# Fitting a nanobody to a cyanobacterial Hpt domain

The target was an Hpt (histidine phosphotransfer) domain protein from Cyanophyceae. Its site lay mostly on helices, with a strand near the N-terminus alongside.

Target sequence: MLKAHGRQDYTDTLSTETLSTEFDWQQLQQLAGGDAEFEAELLAMFLNDARNSLRLLEGAIASKKLETIESVAHSLRGASANVGASAIANTAFELEHAARAGKTFSAFGLVREIDSYCQKIQAQLQAQI

Starting nanobody: QVQLVESGGGLVQAGGSLRLSCAASGFTFSDSLMWWYRQAPGKEREWVAAIFFRTGSTWYADSVKGRFTISRDNAKNTVYLQMNSLKPEDTAVYYCNVNVLVGGRDSEEYWGQGTQVTVSA

Backbone model:
Amino acid sequence: MLKAHGRQDYTDTLSTETLSTEFDWQQLQQLAGGDAEFEAELLAMFLNDARNSLRLLEGAIASKKLETIESVAHSLRGASANVGASAIANTAFELEHAARAGKTFSAFGLVREIDSYCQKIQAQLQAQI
Amino acid sequence: QVQLVESGGGLVQAGGSLRLSCAASGFTFSDSLMWWYRQAPGKEREWVAAIFFRTGSTWYADSVKGRFTISRDNAKNTVYLQMNSLKPEDTAVYYCNVNVLVGGRDSEEYWGQGTQVTVSA
Repeated sequence: MLKAHGRQDYTDTLSTETLSTEFDWQQLQQLAGGDAEFEAELLAMFLNDARNSLRLLEGAIASKKLETIESVAHSLRGASANVGASAIANTAFELEHAARAGKTFSAFGLVREIDSYCQKIQAQLQAQI
Repeated sequence: QVQLVESGGGLVQAGGSLRLSCAASGFTFSDSLMWWYRQAPGKEREWVAAIFFRTGSTWYADSVKGRFTISRDNAKNTVYLQMNSLKPEDTAVYYCNVNVLVGGRDSEEYWGQGTQVTVSA
């Protein structure tokens, strides 16, 4: 049961109010059928894909490619929602809609925020494995 | 106080080369996306090159690919634009621009004062 890794404590204890809303661990658990090793594998795969998306977004922002920003943000939103990465999904939604409207003001800040969430998740994954 | 100071502009014959510098003060580039822009008389300002300072990744506008190279010197807190095979249509004021993160998703945009590049036929 230590593989629960303080999961209830995590949602209640590790969170500041904002951290507890950043990730839906129950969604990941349900997706993995309650298998903690599979949870970790799914999350590691998601983080790898998210990092690839961040690199694509950096380039699209740098080269002013609005359609690419929209497309990558859309895909990242979907993948994030699937694994329970709620904060990333919400930030990607914001980025997707700004790009669709032709309004990419502060887009780089949103990308850096997504990266910050990815770093937090990676740290939790490493501490629990 | 954040300042960006461009230098290295001047008059050069077509086919020549120049190297522009953008020195930062009051700030380090460590997690920043930086652009060189240019503005020719009567035209809108356009980006020409970008660098993500932390990774060293670079991007170029089609009009300058193969001729311009953006680079960095972390120790000097400086970004460079090497401009080779210059053409009269490269004549413009060149600006350094950076997006600096100030907390969470918040960022501030800074511009230098610009440096004139004139390419004569």

Both chains are numbered sequentially, without an antibody numbering scheme. Each candidate was built on, and compared with, the best design so far, called the template. All structures and binding effects were computed rather than measured, and may be mistaken.

## CDR1 and CDR3 against the helices

The first candidate combined W35H and R105N. W35 had rested on target I61, A62 and K64 and hydrogen-bonded to the A62 backbone, while R105 formed salt bridges with target E94 and E113. Our calculations indicated that the pair strongly disfavored complex formation. No reliable pose emerged, and either loss could have been responsible.

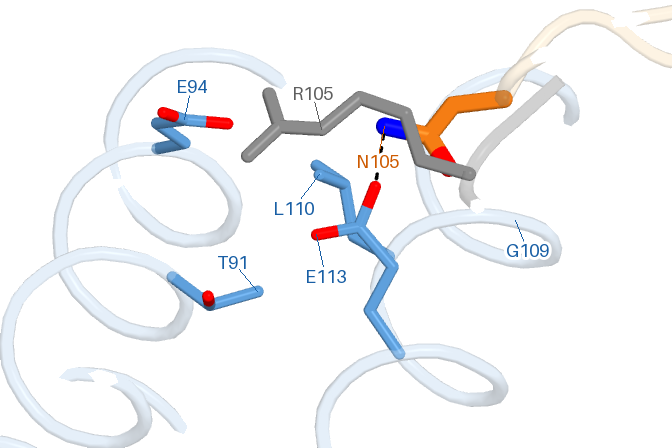
R105N near target E94, L110 and E113, with the old side chain gray, the new one orange and target residues blue. Each close-up shows one of several predicted models, with close polar atoms joined by dashes; the text follows the consensus of the predictions, so the two can differ.

Next came S32M with W35I. S32 had only grazed target F108, while W35 covered the patch around target A62. My guess from the models was that binding weakened. I35 hardly reached A62, suggesting that the indole's bulk and hydrogen bond were missed, though M32 may have contributed.

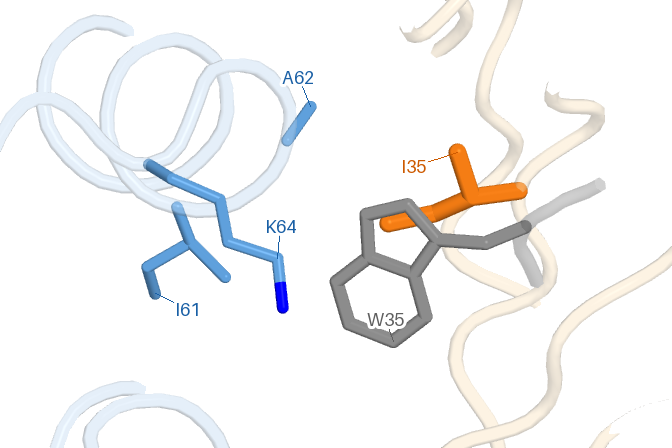
W35I beside target I61, A62 and K64.

L33I altered a CDR1 leucine lying against target A62 and F108. The modelled complex seemed more tightly bound, and this became the template. I33 kept only F108, but binder F52 reached target I61 and binder T55 hydrogen-bonded to target E58. Perhaps the different branching let CDR2 settle in this particular background.

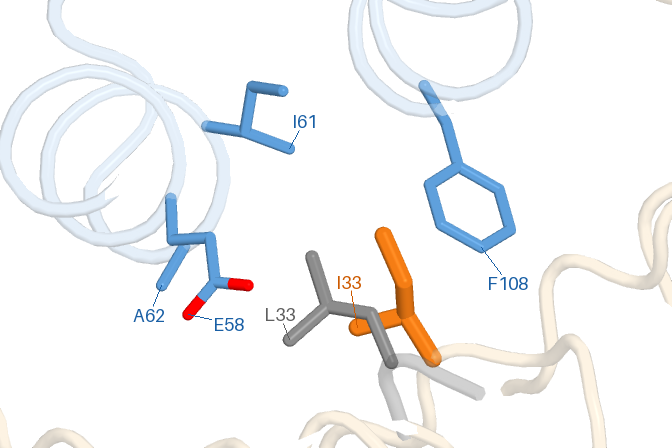
L33I among target E58, I61, A62 and F108.

In CDR3, N99L replaced an asparagine that skimmed target F105 and F108. Calculations indicated that it favored complex formation, so it was carried forward. Leucine packed against both rings, which probably suited a hydrocarbon better than a polar amide.

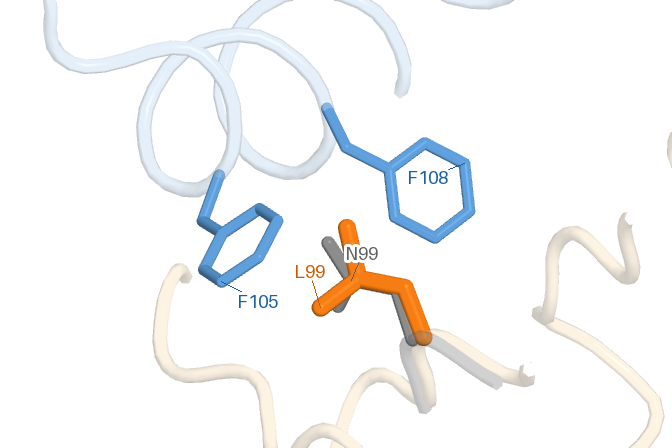
N99L facing target F105 and F108.

I33L then restored leucine where isoleucine touched target F108. My reading of the prediction was that binding hardly changed, and I33 stayed. Leucine regained target A62 while binder W35 and F52 lost target I61. Isoleucine's earlier advantage apparently depended on its surroundings.

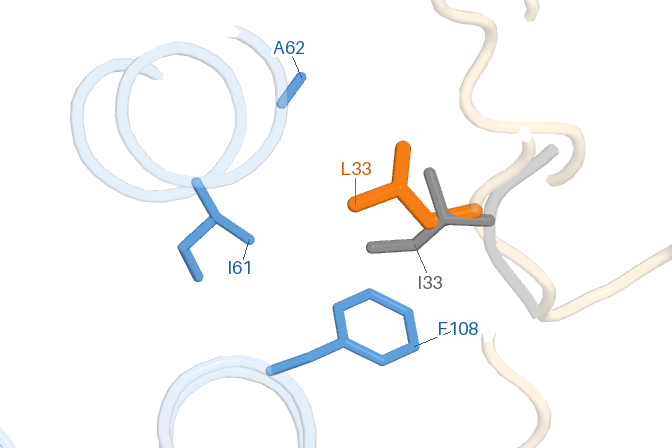
I33L beside target I61, A62 and F108.

## CDR2 and the target's aromatic patch

A50Q enlarged a CDR2 alanine that just brushed target A62. The complex seemed far more loosely bound in the prediction, with no dependable pose. Glutamine may have lacked room so near the helix.

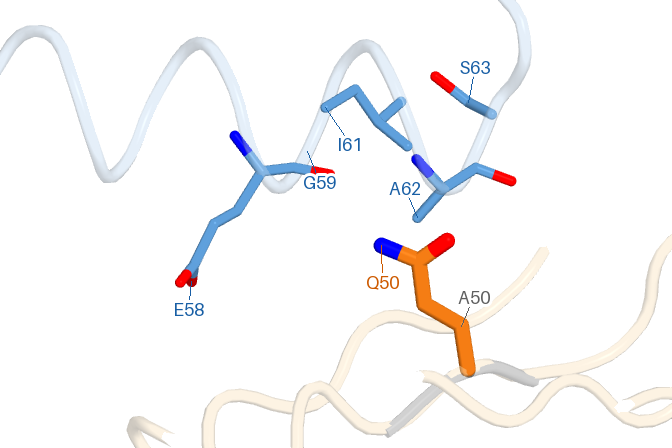
A50Q laid onto the template's pose, near target E58, A62 and S63.

R54N came with L99Y. R54 had formed a salt bridge with target D115 beside the like-charged R112, and L99 touched target F105 and F108. Our calculations found the pair roughly neutral, and the template stood. N54 still touched R112, while Y99 kept only F105. Relief from repulsion may have offset the lost contacts.

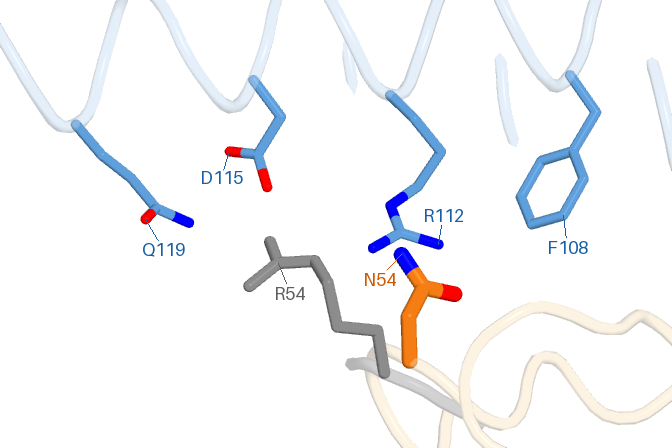
R54N near target F108, R112 and D115.

Another candidate joined S57K and S107N. S57 had hydrogen-bonded to target E58, and S107 lightly touched target F105. I took the models to mean weaker binding. N107 gained a hydrogen bond to the F105 backbone, but K57 sat near positive target R55, and binder positions 55 and 57 both lost their bonds to E58. Those costs plausibly outweighed the gain.

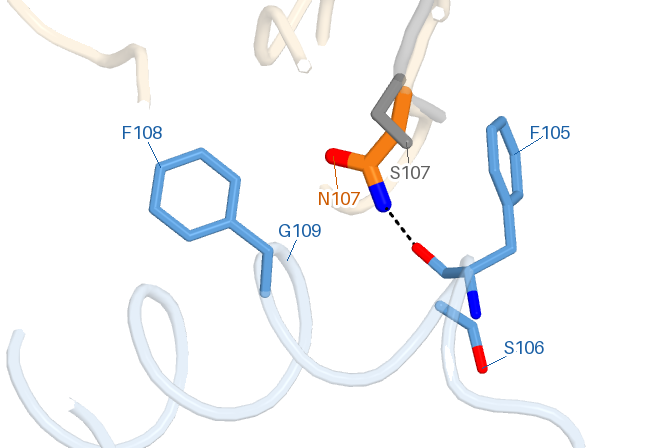
S107N beside target F105, S106 and F108.

I33W put a large ring where isoleucine met target F108. The predicted complex seemed about as tightly bound, so I33 remained. Tryptophan also reached target E58, I61 and A62, but binder T55, F52 and W47 lost contacts with those same residues. It appeared to take over its neighbors' work.

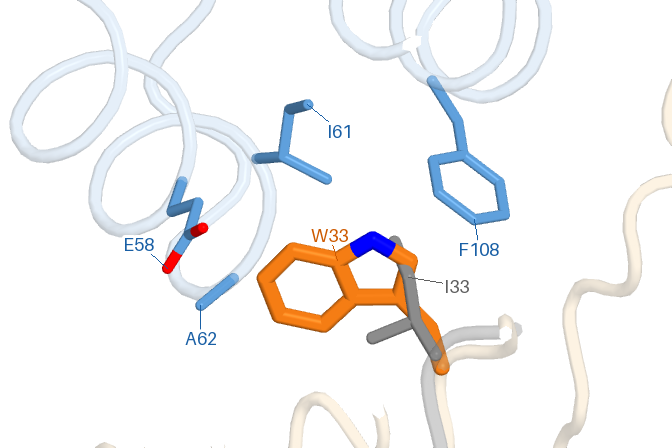
I33W among target E58, I61, A62 and F108.

## CDR3 and the flanks of the site

T55S was paired with S107Y. T55 had packed against and hydrogen-bonded to target E58, while S107 scarcely met target F105. The calculations favored complex formation, and both replacements entered the template. S55 kept the hydrogen bond. Y107 lay against target G6 and F105, and its backbone bonded to target H5. The ring likely helped by linking strand and helix, though the serine's share was not isolated.

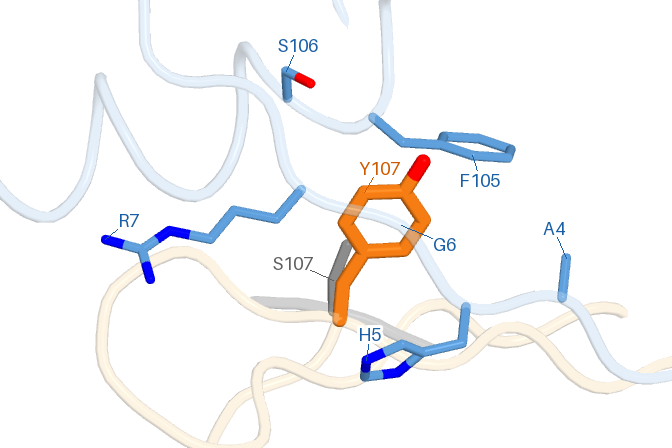
S107Y near target H5, G6 and F105, with the old binder laid onto the new pose.

L99N returned asparagine to the spot where leucine covered target F105 and F108. My guess from the prediction was much weaker binding. N99 held only F105, the pose shifted, and binder L101 lost target F108, G109 and R112. Leucine probably anchored this part of CDR3.

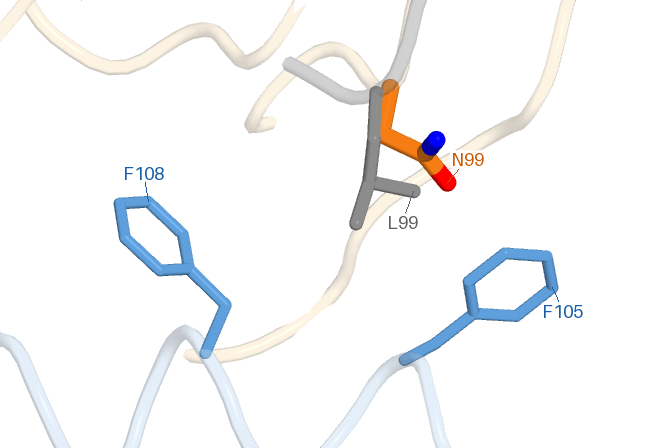
L99N facing target F105 and F108.

F52H and D106Q came together. F52 had spanned target E58, I61, A62 and F108, and D106 formed a salt bridge with target R7. The modelled complex seemed far looser. The binder moved, H52 retained only F108, and Q106 found no lasting partner. Lost hydrophobic packing, lost charge pairing or both could explain it.

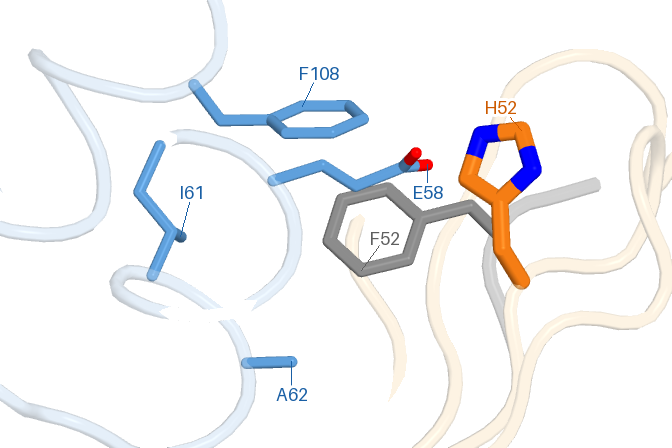
F52H among target E58, I61, A62 and F108.

R54Y replaced the arginine pressed against target R112. Our calculations indicated little effect on complex formation, and it was not kept. Tyrosine removed the like-charge pairing, hydrogen-bonded to target E58 and touched F108 and R112. These attractive contacts did not explain the flat result.

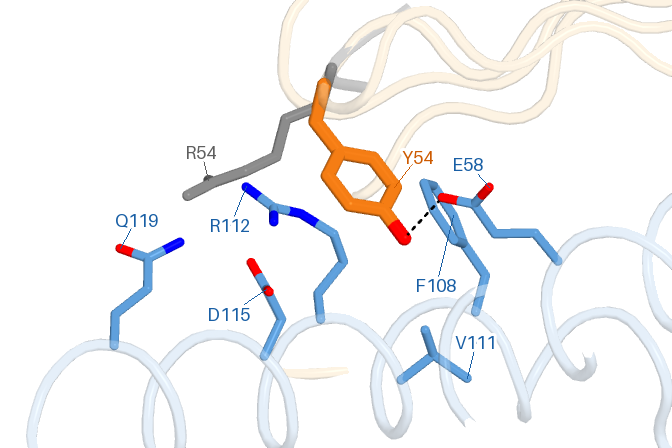
R54Y near target E58, F108 and R112.

## Around target A62 and F108

I33A trimmed the isoleucine resting on target F108. Going by the models, I expected weaker binding. Alanine still touched F108, but the pose changed and binder L101 lost its hold on the helix. Since leucine and tryptophan were tolerated, position 33 probably needed hydrophobic bulk more than an exact shape.

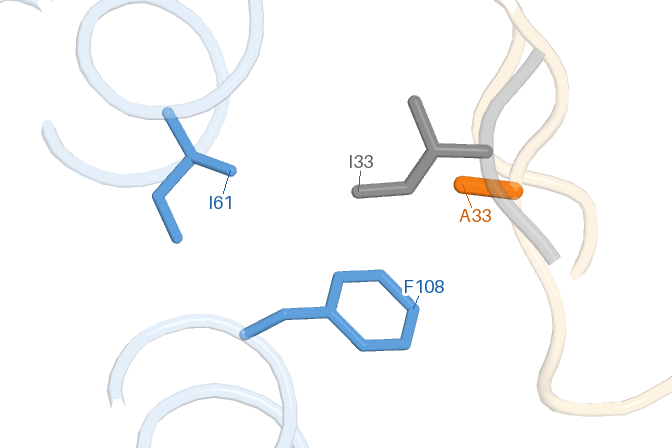
I33A beside target I61 and F108.

S57I accompanied R105T. S57 had bonded to target E58, and R105 paired with target E94 and E113. The computed complex seemed much more loosely bound. In a shifted pose, I57 made no stable contact, while T105 touched target G109 and E113 without salt bridges. Both replacements removed partners for acidic residues, a likely cost that could not be divided between them.

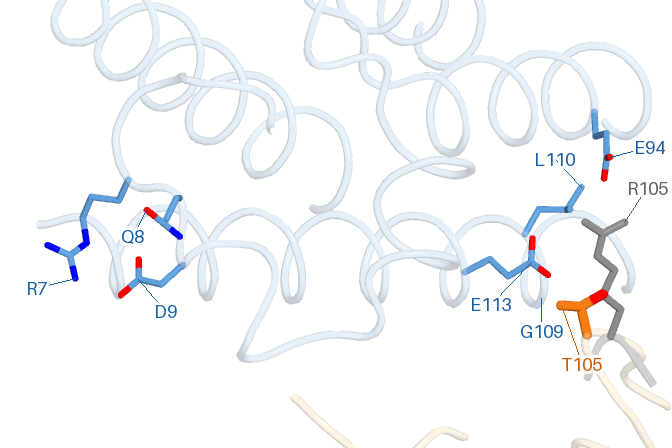
R105T near target E94, G109 and E113.

A50Y placed a ring where alanine grazed target A62. Calculations indicated that it strongly disfavored complex formation, and no trustworthy pose appeared. With glutamine and tyrosine faring alike, crowding was the simplest inference.

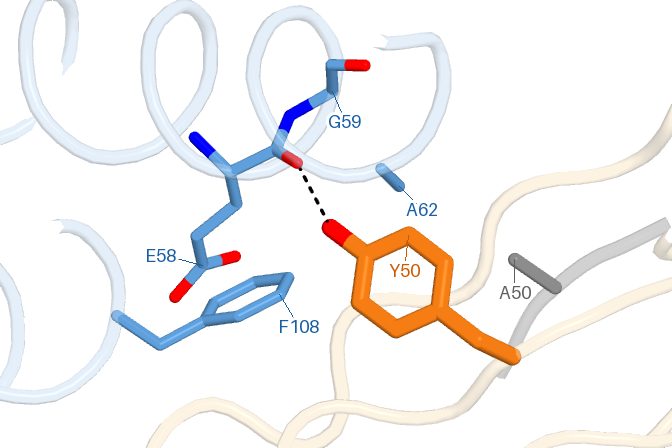
A50Y near target E58, G59, A62 and F108.

Y107V exchanged the tyrosine that contacted target H5, G6 and F105. My guess from the modelling was that it weakened binding. Valine touched target F108 instead, and the binder shifted. This suggested that tyrosine's reach had contributed to the earlier paired gain.

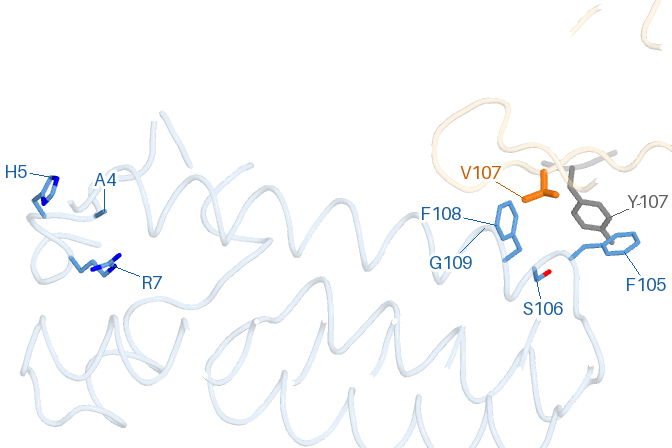
Y107V near target H5, F105 and F108.

## What the target wants

The best design carried L33I, T55S, N99L and S107Y. It was predicted to bind far better than the start, with a confidently modelled interface.

Final sequence: QVQLVESGGGLVQAGGSLRLSCAASGFTFSDSIMWWYRQAPGKEREWVAAIFFRSGSTWYADSVKGRFTISRDNAKNTVYLQMNSLKPEDTAVYYCNVLVLVGGRDYEEYWGQGTQVTVSA

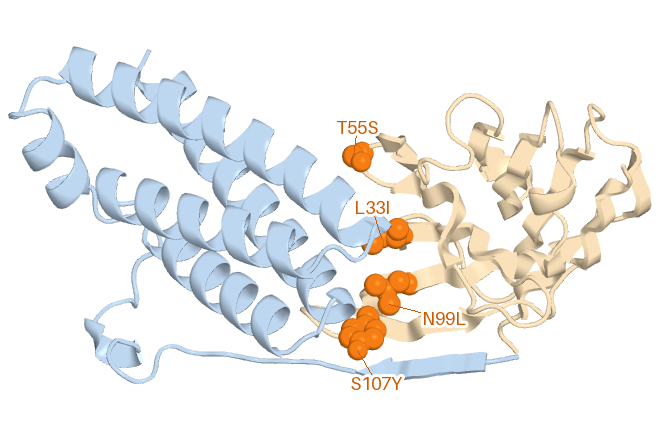
The final complex, with the target pale blue, the binder pale orange and side chains that differ from the start as orange spheres.

The predictions favored hydrophobic cover for target F105 and F108: leucine at binder position 99, supported by L101, tyrosine at 107 and a sizeable nonpolar residue at 33. Binder W35, W47, F52 and W59 surrounded target A62, and position 50 fared best as a small alanine.

Around that core, the favored design paired binder R105 with target E94 and E113, binder D106 with target R7, and binder D31 with target R112. Binder serines 55 and 57 offered hydroxyls to target E58, while binder E109 and W111 made backbone hydrogen bonds to the target's N-terminal strand. Position 54 appeared tolerant.

The predictions argued against bulk at binder position 50, alanine at 33, asparagine at 99 and valine at 107. They also favored keeping W35, F52, S57, R105 and D106, although that evidence came only from paired replacements.